User: One lysine stands out on the face of the small protein YqaH that this nanobody covers, because most of the charged residues around it are acidic. What does such a surface want from a binder? Here are the sequences.
Target, YqaH: MNTNHFLKADVPIAKRKIESAEELSIMLSEALRDGDYEEAISLAGSIKVLTEDISRLANKGRLYETALKMQQQGINLTVVSRCIG
Starting nanobody: QVQLVESGGGLVQAGGSLRLSCAVSGRTSRIKAMGWFRQAPGKEREFVATIKWSDGSTLYADSVKGRFTISRDTAKNMVFLQMNSLKIEDTALYYCAVYHISSSDLLSDGSEAGYWGQGTQVTVSS

Advisor: That lysine is the target's Lys17. Near it lie Arg16, a greasy patch that includes Leu24, Val49 and Leu50, and acids such as Asp34, Asp36, Glu39 and Asp53. The nanobody, numbered straight along its chain, meets them mainly with CDR1 and CDR3. The complexes and the binding changes discussed here are all a computer model's predictions, not laboratory measurements.

User: Start in CDR3, with Asp109Asn. What happens?

Advisor: Computed binding goes down. Asp109 sits close to the target's Asp53, two negative charges side by side, so a neutral asparagine might look like a relief. The prediction disagrees, and because the model can't place this variant reliably, the contacts don't say why. The parent keeps Asp109.

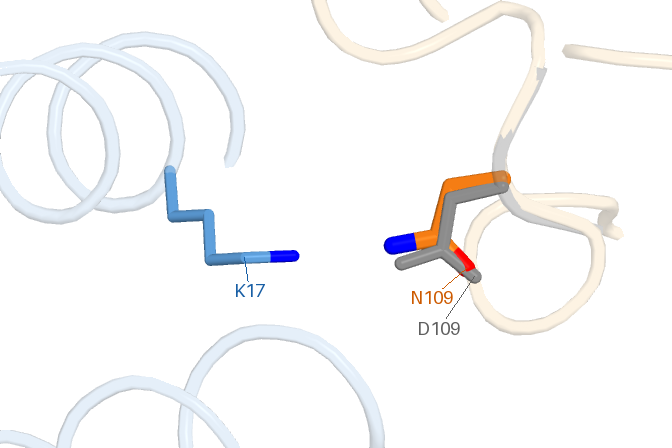
Asp109Asn laid onto the earlier design's pose, near the target's Lys17; old side chain gray, new one orange, target residues blue. In every panel, a dashed line is a polar contact in that particular model; some don't hold up in repeat predictions, and the text doesn't count them.

User: Next along CDR3 is Glu112Met. How does it fare?

Advisor: This change sends computed binding up, and methionine joins the parent. Glu112 forms a salt bridge with the target's Lys17 and rests against Leu50, but also lies near the like-charged Asp53. Met112 gives up the salt bridge, keeps its backbone hydrogen bond to Ser46 and lies against both Val49 and Leu50. A likely reason is that a greasy side chain suits this greasy patch better than a charged one.

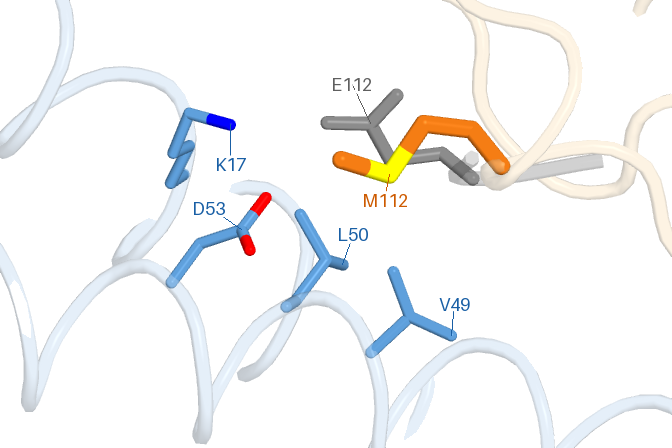
Glu112Met, with the target's Lys17, Val49, Leu50 and Asp53.

User: What about Ile101Gly, also in CDR3?

Advisor: Computed binding drops sharply, so the parent is unchanged. Ile101 nestles against the target's Leu24. Glycine has no side chain to do that, which probably explains much of the loss, though the variant's predicted placement is too uncertain to read new contacts from.

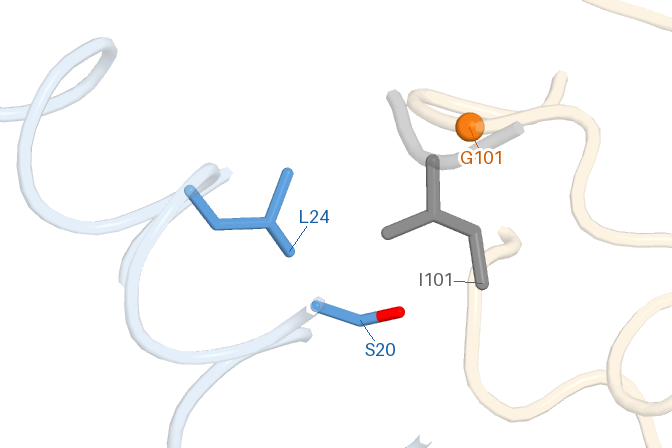
Ile101Gly, with the target's Ser20 and Leu24.

User: And Leu106Glu, in the same loop?

Advisor: Down again in computed binding, and Leu106 stays. In the parent it lies along the target's Lys17. A glutamate could in principle pair with that lysine, yet the model shows no such salt bridge: Glu106 rests against Leu50 instead. A charged side chain is a poor partner for a leucine, which may be part of the cost.

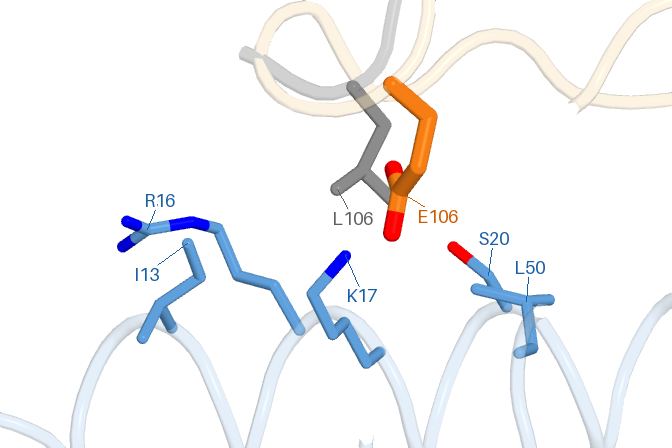
Leu106Glu, with the target's Ile13, Arg16, Lys17, Ser20 and Leu50.

User: Now a double variant near the end of CDR3, Ala113Gln + Tyr115His. What does it do?

Advisor: It takes computed binding far down, and the parent stands. Ala113 only grazes the target's Ser46, while Tyr115 lies against Glu39 and Ser42. Histidine is smaller than tyrosine and glutamine is bulkier than alanine, so either change could hurt. The pair can't be separated here, and the variant has no dependable predicted pose.

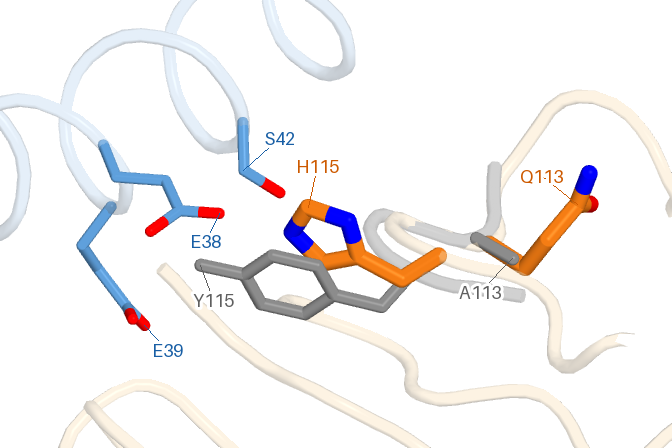
Ala113Gln + Tyr115His laid onto the earlier design's pose, with the target's Glu38, Glu39 and Ser42.

User: Moving to CDR1, what does Ser29Val do?

Advisor: Computed binding goes up, and Val29 enters the parent. The contacts don't explain it. Serine and valine alike make only slight contact with the target's Glu39, and the nanobody's His100 even loses its packing against that same residue.

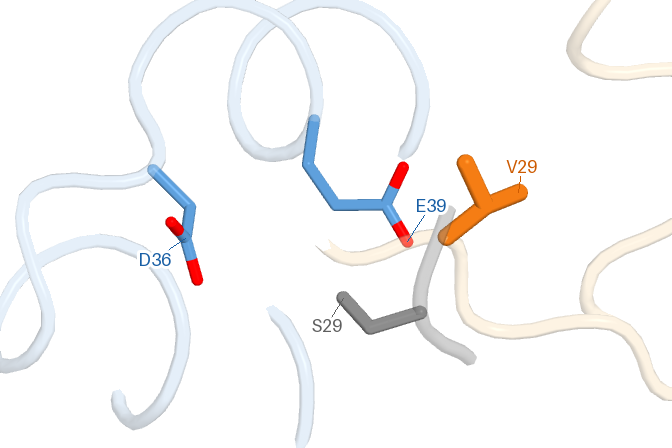
Ser29Val, with the target's Asp36 and Glu39.

User: Then one change in each loop, Val29Lys + Met112Thr?

Advisor: Together they raise computed binding, and both are carried forward. Lys29 reaches salt bridges with the target's Asp34 and Asp36, and its backbone hydrogen-bonds to Glu39, where Val29 had little contact. Thr112 keeps to Leu50 but loses Val49. A positive side chain plausibly suits this acidic corner, but the pair shares the credit.

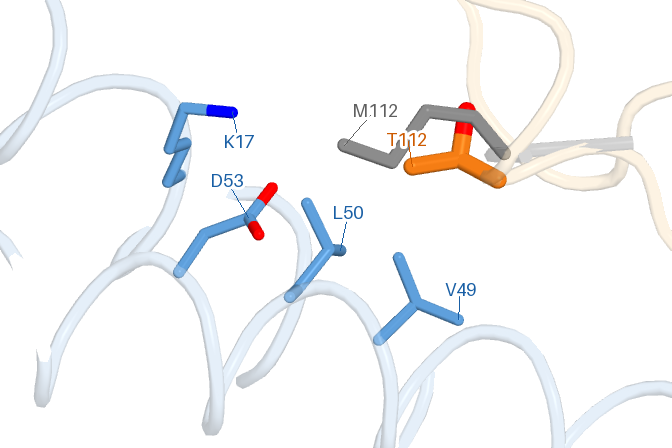
The Met112Thr half of the double variant, with the target's Lys17, Val49, Leu50 and Asp53.

User: How does Ser111Asn, just before that threonine, compare?

Advisor: No real difference: computed binding holds about level, and the parent keeps serine. Residue 111 brushes the target's Val49 either way, so the side chain there seems to matter little.

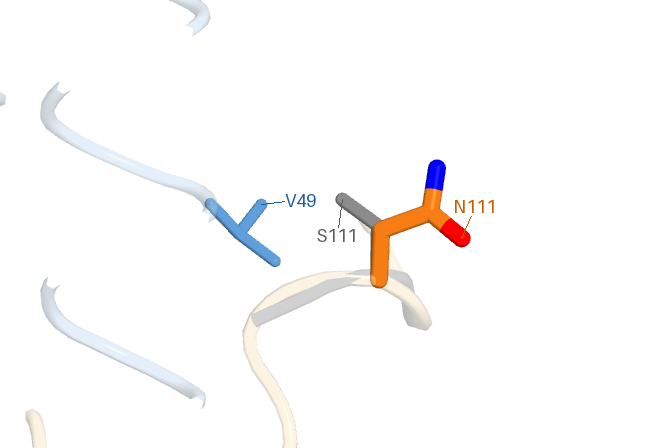
Ser111Asn, with the target's Val49.

User: Back at the CDR1 lysine, what does Lys29Phe do?

Advisor: Computed binding falls steeply, and Lys29 stays. Its salt bridges with the target's Asp34 and Asp36 disappear, as does the backbone hydrogen bond to Glu39. Phe29 makes only light contact with Asp36 and Glu39. An uncharged aromatic ring can't replace a positive charge beside acids, which probably accounts for part of the fall.

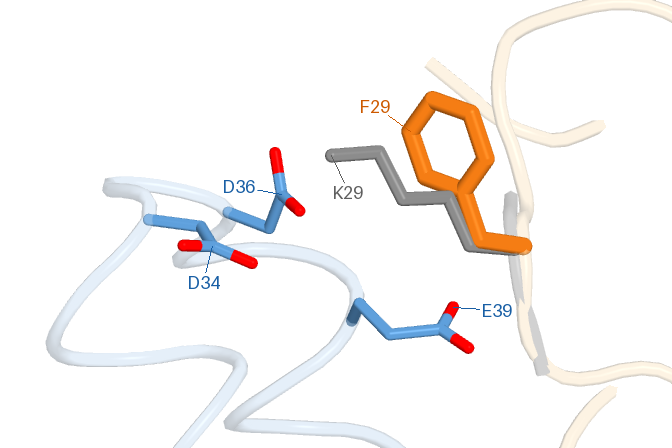
Lys29Phe, with the target's Asp34, Asp36 and Glu39.

User: Ala113 comes up again, this time alone: Ala113Met?

Advisor: A large drop in computed binding, so alanine remains. Methionine, like alanine, has only a faint contact with the target's Ser46, but the neighboring Tyr115 loses its hydrogen bond to Glu39. The longer side chain may disturb the loop around it.

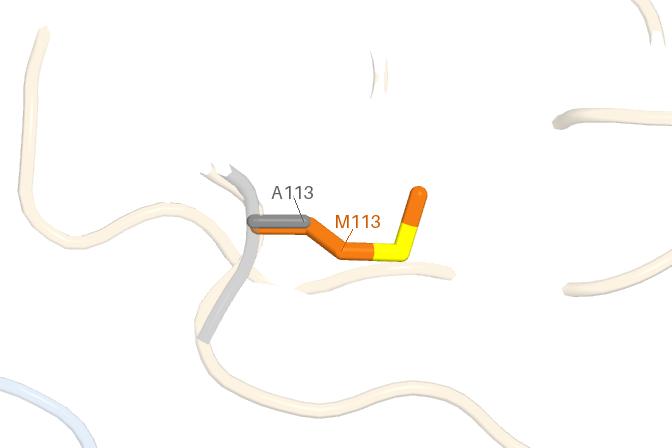
Ala113Met, where no target residue lies close enough to be drawn.

User: And Thr112Leu?

Advisor: Up goes computed binding, and Leu112 becomes part of the parent. The backbone hydrogen bond to the target's Ser46 is kept, as is the contact with Leu50, and packing against Val49 returns. Leucine is greasier than threonine, a likely advantage on this patch.

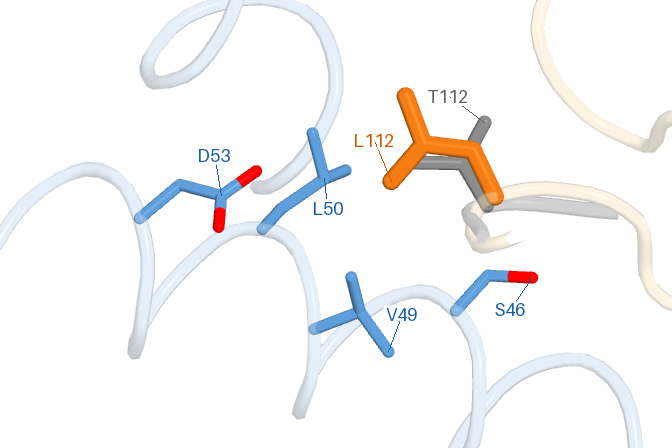
Thr112Leu, with the target's Ser46, Val49, Leu50 and Asp53.

User: Position 109 again, now with an aromatic: Asp109Tyr?

Advisor: Computed binding goes down, and the parent holds on to Asp109. Tyr109 finds no lasting contact with the target, and the nanobody's Gln1 loses its packing against Glu38. Losing the acid beside Asp53 is again no gain, and the contacts give no clear reason.

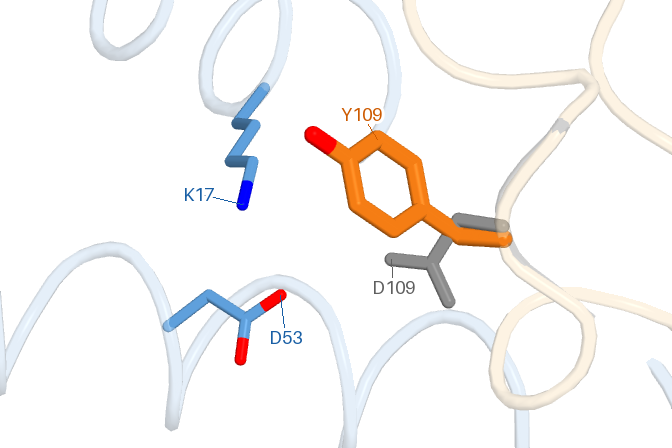
Asp109Tyr, with the target's Lys17 and Asp53.

User: What about the neighboring pair Leu112Phe + Ala113Val?

Advisor: The model has computed binding going down, so neither is kept. Phe112 retains everything Leu112 had with the target's Ser46, Val49 and Leu50, and adds contact with Asp53. Val113 still only skims Ser46, while Lys29 gains a salt bridge with Asp34. More contact doesn't mean better predicted binding here. Extra bulk may be the problem, but at which position can't be told.

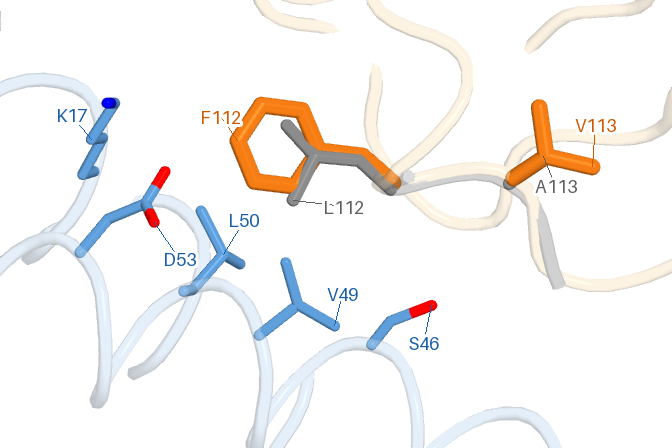
Leu112Phe + Ala113Val, with the target's Lys17, Ser46, Val49, Leu50 and Asp53.

User: Now a pair spanning both loops, Lys32Pro + Tyr115Leu?

Advisor: Computed binding plunges, and the parent stays put. Pro32 loses Lys32's contact with the target's Met27. Leu115 loses the hydrogen bond to Glu39 and retains just a slight touch on Ser42. New salt bridges from Arg27 to Glu39 and from Lys29 to Asp34 don't make up for it. Leucine's side chain can't hydrogen-bond as tyrosine's can, a plausible part of the cost, though the two changes aren't separated.

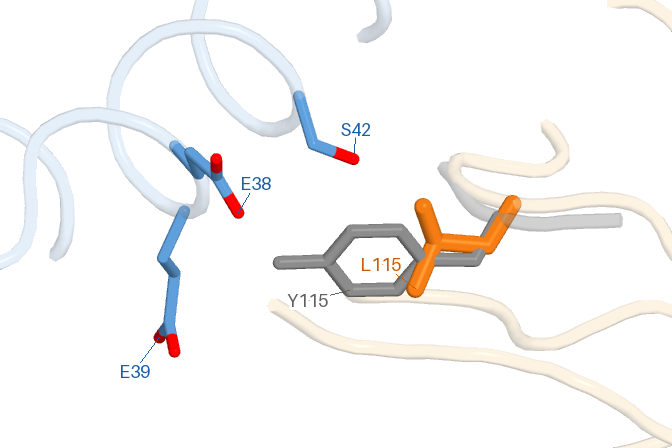
The Tyr115Leu half of the double variant, with the target's Glu38, Glu39 and Ser42.

User: Arg30Gly, in the middle of CDR1?

Advisor: That lowers computed binding, and the parent keeps its arginine. Arg30 forms salt bridges with the target's Asp34, Asp36 and Glu39 and lies against Met27 and Ala31. Gly30 has only a slight contact with Met27. His100 picks up a hydrogen bond to Glu39, but losing a positive charge among acids probably outweighs that.

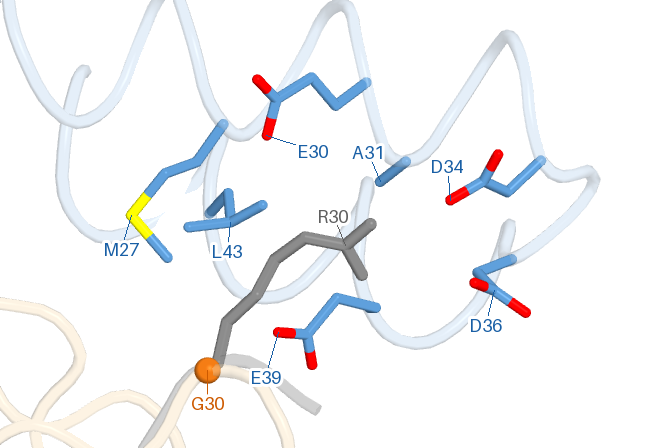
Arg30Gly, with the target's Met27, Glu30, Ala31, Asp34, Asp36, Glu39 and Leu43.

User: Does Ser111Lys change anything?

Advisor: Hardly: computed binding is about the same, and serine stays. Lys111, like Ser111, merely skims the target's Val49. Lys29 gains a salt bridge with Asp34, with no visible benefit to the prediction.

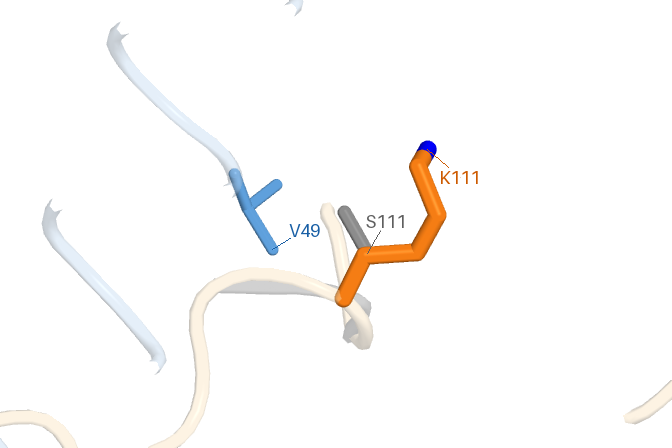
Ser111Lys, with the target's Val49.

User: And Arg27Asn, at the start of CDR1?

Advisor: Computed binding stays roughly where it was, so the parent is kept. Arg27 has a salt bridge with the target's Asp36, and Asn27 replaces it with a hydrogen bond to the same residue. Around it, Val2 loses its contacts with Glu38, while His100 gains a hydrogen bond to Glu39. These shifts may roughly cancel.

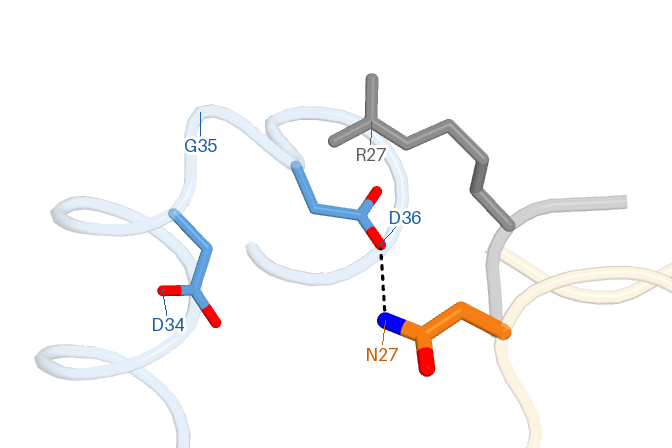
Arg27Asn, with the target's Asp34, Gly35 and Asp36.

User: Which design comes out best overall?

Advisor: The parent carrying Lys29 and Leu112, which amounts to Ser29Lys + Glu112Leu on the starting nanobody. Its computed binding is far above the start's. In its final model Lys29 shows the backbone hydrogen bond to the target's Glu39 but not the salt bridges seen earlier, so those are less certain.
Best design: QVQLVESGGGLVQAGGSLRLSCAVSGRTKRIKAMGWFRQAPGKEREFVATIKWSDGSTLYADSVKGRFTISRDTAKNMVFLQMNSLKIEDTALYYCAVYHISSSDLLSDGSLAGYWGQGTQVTVSS

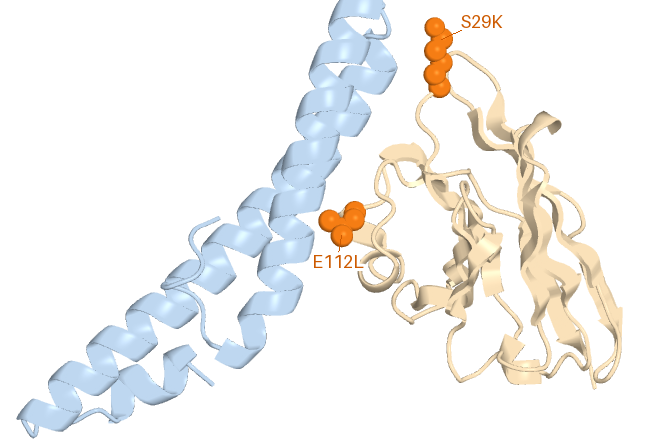
The whole complex, target pale blue and nanobody pale orange, with the side chains that differ from the start as orange spheres.

User: So what does this target want from a binder?

Advisor: The predictions favor two kinds of chemistry. Against the acids Asp34, Asp36 and Glu39, CDR1 does best with positive charge: keep Arg30, and prefer lysine to phenylalanine at 29. At 27, arginine and asparagine serve about equally.

Against the greasy patch, CDR3 wants aliphatic side chains: Ile101 on Leu24, Leu106 along Lys17, and leucine at 112 on Val49 and Leu50. Avoid glycine at 101 and glutamate at 106. Phenylalanine at 112 looks unhelpful, though it was only tried beside a change at 113.

Keep 113 small. Methionine alone is costly there, and the variants with glutamine or valine also fall, each with a partner change. Tyr115 looks worth keeping for Glu39 and Ser42, but both its replacements came in pairs, as did the one at Lys32. Keep Asp109 too, despite its closeness to Asp53: neither asparagine nor tyrosine improves on it, for reasons the contacts don't show. Position 111 is tolerant, so it offers freedom rather than predicted gains.